# Shaping a nanobody's interface with a Dps protein

The target, DNA protection during starvation protein (Dps) from Roseobacteraceae: MKSNSVKEDTLAAVLGKVFRLYVQSHCYHWNVEGPNFRNMHAMFETQYQTLNGFIDAIAERLRVLGIKAPASLDELLALSNATQVSTAQTTDEMLTNHCADFQRFIDVLRNAIQVLDDVRDDGTVGILSDILKWCEKEHWMMSATMK

The starting binder, a 126-residue nanobody: EVQLVESGGGLVQPGGSLRLSCAASGRPLYGFRNAWYRQAPGKGRELVAGIAVFGSEDYADSVKGRFTISRDNAKNTLYLQMNSLRPEDTAVYYCVALDIFPTLPGGSYPEDSQYWGQGTLVTVSS

Computed backbone of the complex, before any changes:
Amino acid sequence: MKSNSVKEDTLAAVLGKVFRLYVQSHCYHWNVEGPNFRNMHAMFETQYQTLNGFIDAIAERLRVLGIKAPASLDELLALSNATQVSTAQTTDEMLTNHCADFQRFIDVLRNAIQVLDDVRDDGTVGILSDILKWCEKEHWMMSATMK
Amino acid sequence: EVQLVESGGGLVQPGGSLRLSCAASGRPLYGFRNAWYRQAPGKGRELVAGIAVFGSEDYADSVKGRFTISRDNAKNTLYLQMNSLRPEDTAVYYCVALDIFPTLPGGSYPEDSQYWGQGTLVTVSS
């Protein structure tokens, strides 16, 4: 498999996951209720705003590398595998699912960073490392909230 | 789960052309790396052509300039246009969808992330 093809598929995996989290953060922001509402509502808002920036950074990196980015909602949906989006109904389920989904994304990012480091794409590693740091902090914050 | 069904194989004379089709169902092909592999009698499977998630194409040296891979997302179908066919192109051709999420180091794919069609026979002879 050629080096640019490895970069392409690796970034596709990351982009799909970040887009899924972005949509999920919006949906939870709209639907959260309960005693911790104000904090949770604000948390989900900050998260989708930050994830929006990460989506753009990844898509633009694809373009910098001479690779096409997704061009339609159907393509983003296919890439994100959104039909497997959580069916969380309660605030506790939302937080549990979201925290678990962040951990899964952290795992994807660590694998992606290793793959891109192996092909010496320092620029992309830098982008993904910034995303990883933010995700790890958010995961800790959500975990602490559930205690 | 994605299911793949190849069609379009057959008997063709040297210098001729064929177009292979691979109809996918269950999941969109767009989210996968897609490829055509072939297996000649008594030989192992070899990559013929691949198309990455966002459309970047690659080809085996033996088919470069003669074969073209393409993907129609609306029809959820992968194609292989084979021109200037030679007797050594005789093989069973397989459509493959490779799930990009569980990639091994070096870009290989675990067996459980690979979805294979049943194959279509292409015979090139006079």

The site was mostly helical. The binder's CDR2 loop lay against the acidic target residues E8 and D9 and reached into a largely hydrophobic patch formed by target A12, L62, I67, P70 and L79. CDR1 rested on target E75, A78 and L79, while CDR3 met target M1, D9, A12 and A13. Numbering is sequential along each chain and follows no antibody scheme.

All structures, and all verdicts on binding, came from computation rather than measurement. Each round mutated the best binder so far, called the baseline, and was compared with it.

## CDR2 and the hydrophobic patch

In the first round, F54S greatly weakened the predicted association relative to the starting design. Binder F54 had packed against the whole patch and against target E8 and K68, with a backbone hydrogen bond to E8. The serine variant could not be placed reliably on the target. A small polar side chain probably left too much nonpolar surface uncovered.

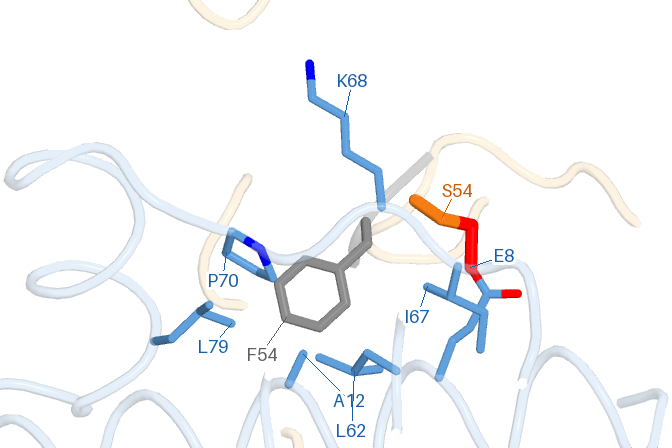
F54S, with the old side chain gray, the new one orange, and target residues including L62, I67 and L79 blue. In every panel, a dashed line is a polar contact in that particular model; the text goes by what most predictions agree on, which may be fewer bonds.

What Y30N, V53I, F54I and F101T did together was sharply reduce predicted binding. No dependable pose emerged. Binder Y30 had covered target E75, A78 and L79, V53 had met target D9 and A12, and F101 had only grazed the target. Reshaping positions 53 and 54 with β-branched isoleucines may have spoiled the fit, but no mutation was isolated.

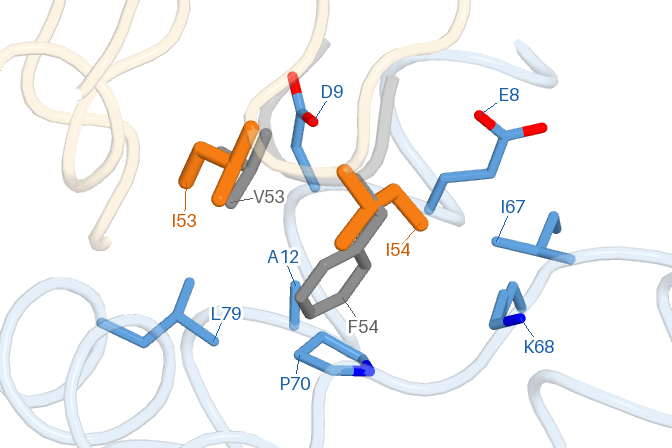
F54I and V53I beside target E8, D9, A12 and I67.

## CDR3 and its neighbors along the first helix

The I100P variant looked like neither a better nor a worse binder than the baseline in the model. Isoleucine had rested on target A12 and A13, whereas proline leaned on target D9, as binder V53 now did too. One small contact apparently substituted for another, and the mutation was not kept.

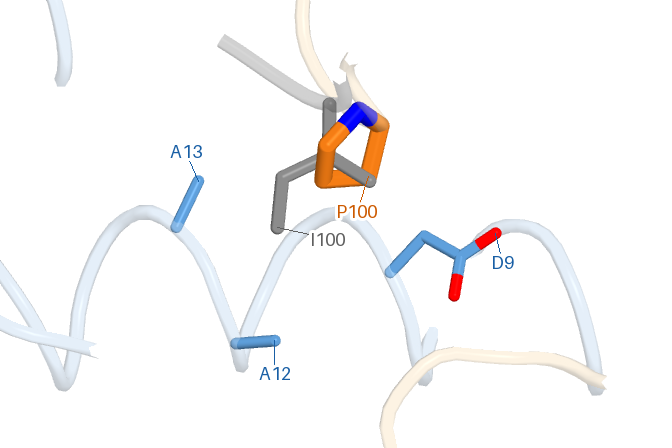
I100P with target D9, A12 and A13.

The F101D variant was predicted to be a far better binder, and it became the baseline. Phenylalanine had merely brushed target A13 and N111, and aspartate made no lasting contact. Elsewhere, binder V53 gained packing on target D9, binder N73 hydrogen-bonded to target E75, and binder I100 shifted from target A12 and A13 to T10. Removing an underused hydrophobic ring may have let the loops settle, though these contacts do not clearly explain so large a gain.

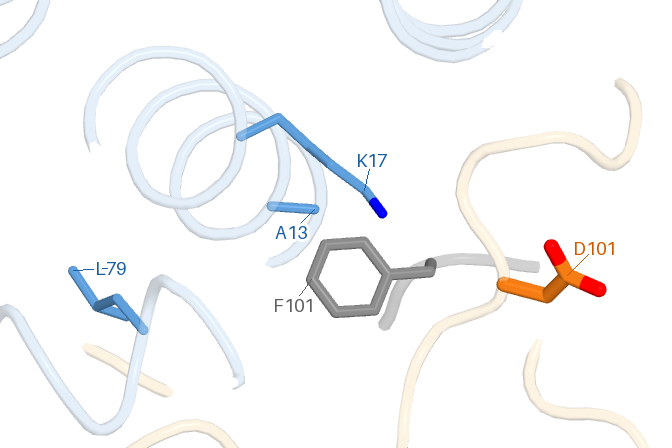
F101D with target A13, K17 and L79.

Relative to that baseline, R33N, V53A, P102N and T103I strengthened the computed association, and all were carried forward. Binder N33 gave up arginine's packing on target M1, kept the hydrogen bond to target S5 and added one to D9. A short amide can donate such bonds to an acid without being charged. Binder A53 held on to target D9 but lost A12.

In CDR3, N102 lost proline's contacts with target A13, V108 and N111. Binder I103 retained the backbone bond to target N111 and added nonpolar packing on target V6, while binder I100 returned to target A12 and A13. The credit belonged to the set as a whole.

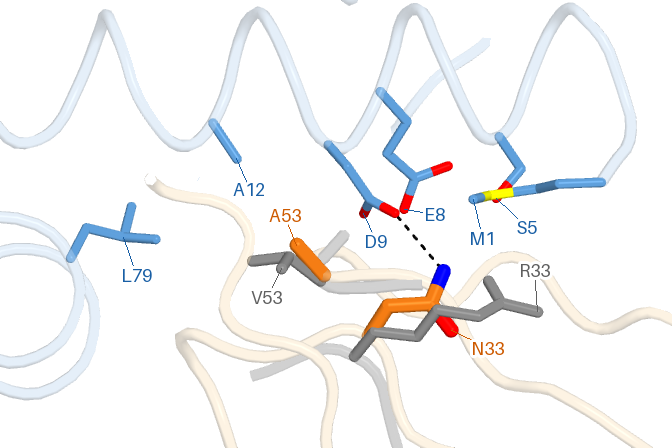
V53A and R33N with target M1, S5, D9 and A12.

## The center and rim of the site

The joint effect of A53G, D58E, L104F and Y109R was to cut predicted binding steeply, leaving no trustworthy pose. Binder A53 had touched target D9, D58 had formed a salt bridge with target K2, L104 had skimmed target V115, and Y109 had packed against target M1. Glycine's flexibility or a poor fit of the other side chains could have been responsible.

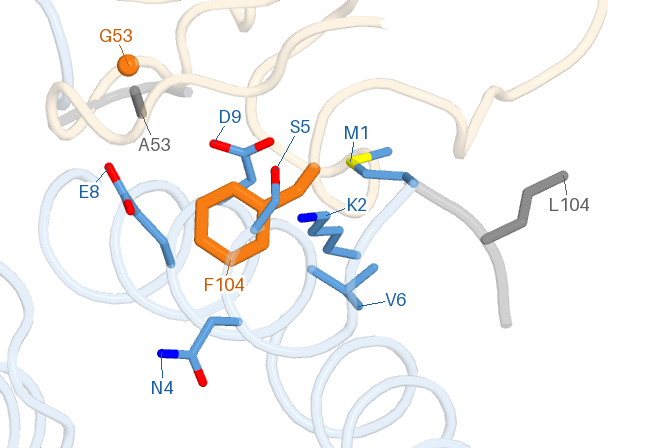
A53G and L104F, laid onto the baseline's pose, with target M1, K2, E8 and D9.

The F54E variant looked like a far worse binder than the baseline in the prediction. Where phenylalanine had covered the hydrophobic patch, glutamate yielded no convincing complex. Burying a charge is costly, and the nearby target E8 probably added repulsion.

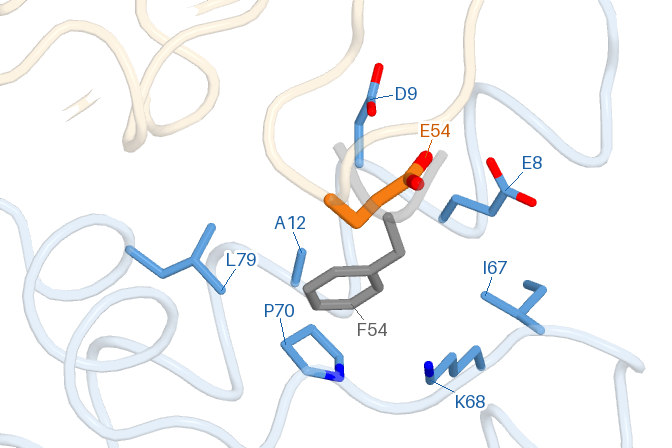
F54E among target E8, D9, I67 and L79.

The G31W variant was computed to be a much worse binder than the baseline. Glycine had scarcely reached target L79. Tryptophan packed against target N81, but hydrogen bonds disappeared between binder Y30 and target E75, and between the binder's S56 backbone and target E8. The bulky ring may have nudged both loops out of place, so a new contact should be weighed against what it displaces.

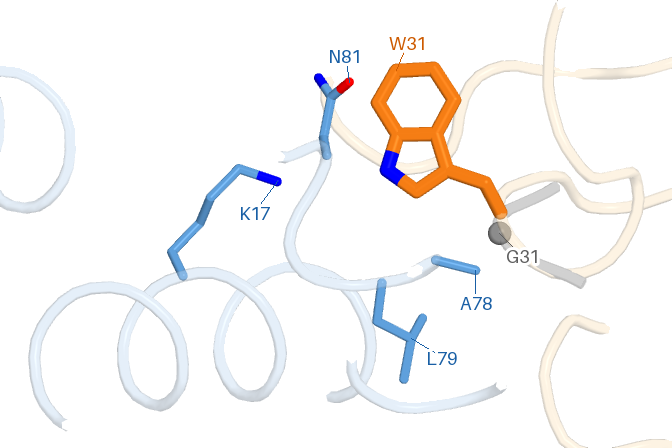
G31W with target K17, A78, L79 and N81.

Compared with the baseline, I103M did not appreciably alter the predicted association and was not adopted. Methionine preserved both the packing on target V6 and the backbone bond to target N111, suggesting that either nonpolar side chain could serve.

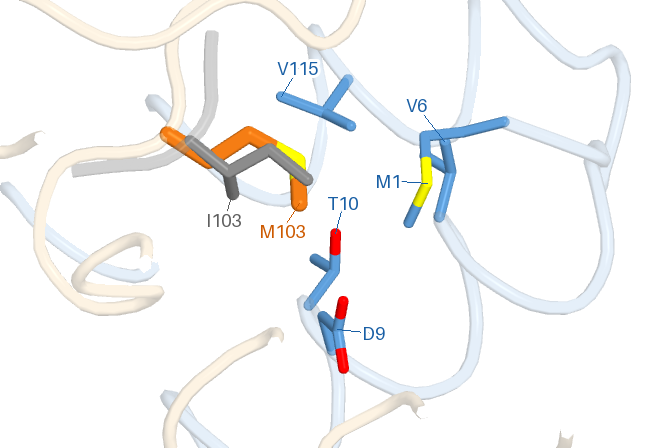
I103M near target V6, T10 and V115.

What F54L did was boost predicted binding, making this variant the baseline. Leucine kept the backbone bond to target E8 and the packing on target E8, A12, L62, I67 and L79, while releasing K68 and P70. Binder R27 and D101 gained hydrogen bonds to target N81, and binder Y30 lost its bond to target E75. A smaller side chain that was still hydrophobic may have allowed the nanobody to sit more comfortably.

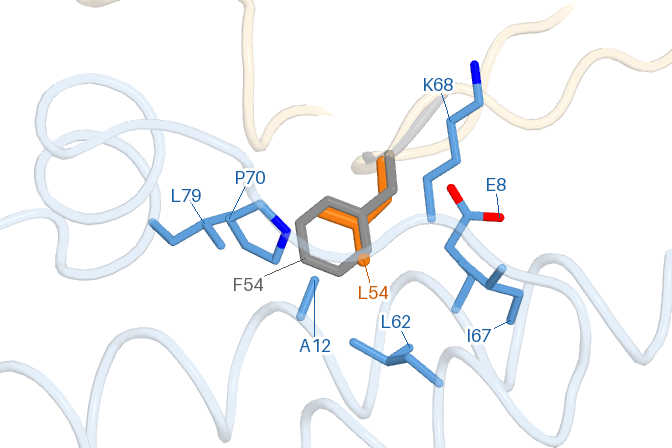
F54L with target A12, L62, I67, P70 and L79.

The variant combining G31F, L54R, G55N and P105V looked far worse than the baseline as a modelled binder, with no reliable placement. It put a charge where leucine had met the patch and a ring at binder position 31, echoing earlier unfavorable mutations. It also replaced binder G55, whose backbone had bonded to target E8, and P105, which had rested on target Q114 and V115. Their separate effects remained unknown.

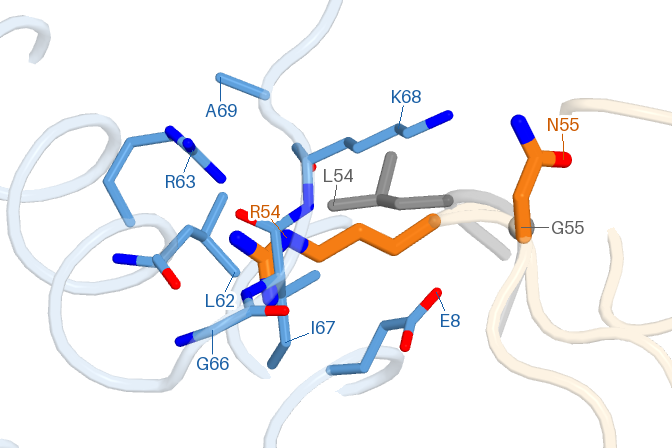
L54R and G55N, overlaid on the baseline's pose, with target E8, L62, R63 and I67.

## CDR1 and the flank of CDR2

The Y30H variant was predicted to be about as good a binder as the baseline, which stayed in place. Histidine still packed against target E75 and A78, losing L79 but hydrogen-bonding to target D74. Binder L54 exchanged target L79 for P70, and binder A53 lost its packing on target D9. Gains and losses seemed to balance.

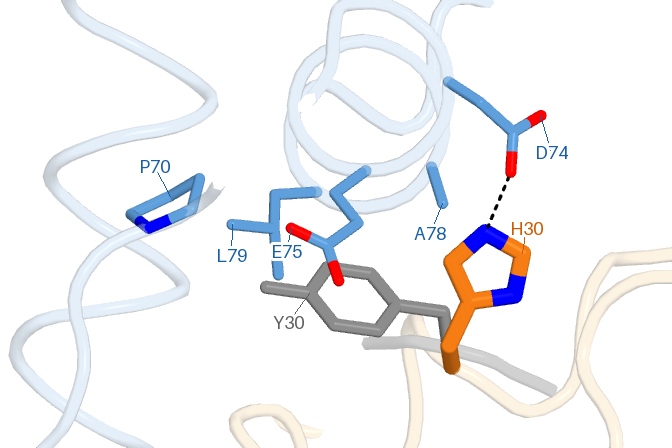
Y30H with target D74, E75, A78 and L79.

Relative to the baseline, R27H, Y30R, L54Y and D58W severely weakened the expected association. Binder R27 had bonded to target N81, Y30 had lain on the helix bearing target A78, and D58 had touched target K2. Tyrosine's hydroxyl may have suited the patch around binder position 54 poorly, but without a credible pose or separate tests the cause stayed open.

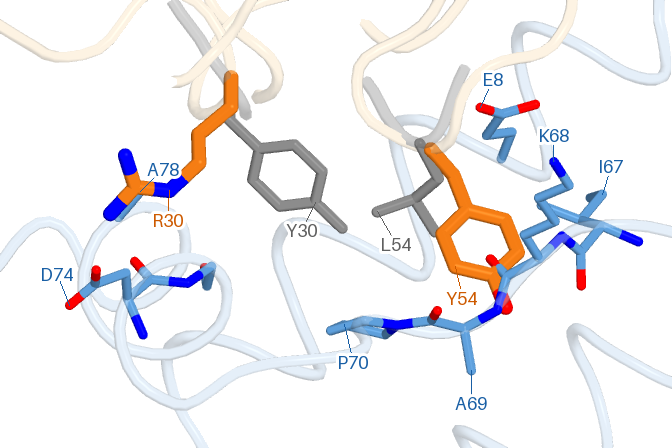
L54Y and Y30R, placed on the baseline's pose, with target E8, I67, E75 and A78.

What Y30A did, basically, was leave predicted binding as it was, so tyrosine stayed. Alanine lost target E75 and only grazed A78 and L79, while binder L54 again traded target L79 for P70. Despite its visible packing, the tyrosine ring apparently contributed little.

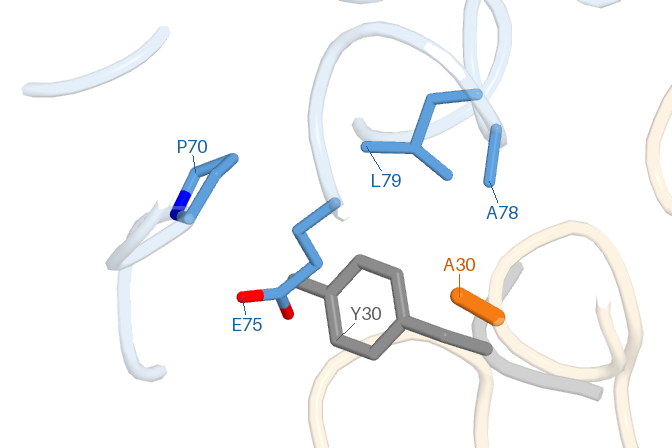
Y30A with target P70, E75, A78 and L79.

The E57Q variant looked neither better nor worse than the baseline in predicted binding and was set aside. Neither residue made steady contact with the target, which probably explains why removing the charge mattered so little.

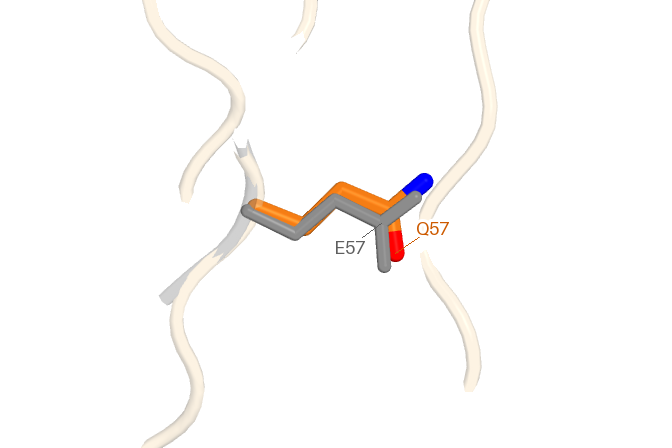
E57Q, with no target residue close enough to be drawn.

## What the target wants

The best design overall carried R33N, V53A, F54L, F101D, P102N and T103I, and was predicted to bind far better than the start.

Its sequence: EVQLVESGGGLVQPGGSLRLSCAASGRPLYGFNNAWYRQAPGKGRELVAGIAALGSEDYADSVKGRFTISRDNAKNTLYLQMNSLRPEDTAVYYCVALDIDNILPGGSYPEDSQYWGQGTLVTVSS

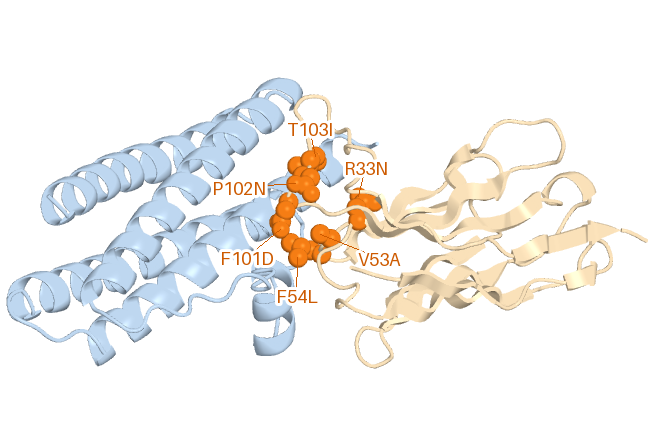
The final complex, with the target pale blue, the binder pale orange and the side chains that differ from the start as orange spheres.

The predictions favored a hydrophobic anchor at binder position 54, with leucine ahead of phenylalanine, within a CDR2 whose backbone hydrogen-bonded to target E8 and D9. At binder position 101 they strongly preferred aspartate to phenylalanine. In the confidently modelled final complex, that aspartate formed a salt bridge with target K17 and a hydrogen bond with target N81. They also favored, as a group, the binder's polar N33 and N102, small A53 and nonpolar I103.

Binder positions 30, 57, 100 and 103 tolerated the single mutations tried. The clearest things to avoid, according to the predictions, were a small polar or acidic side chain at binder position 54 and a bulky ring in place of the binder's G31.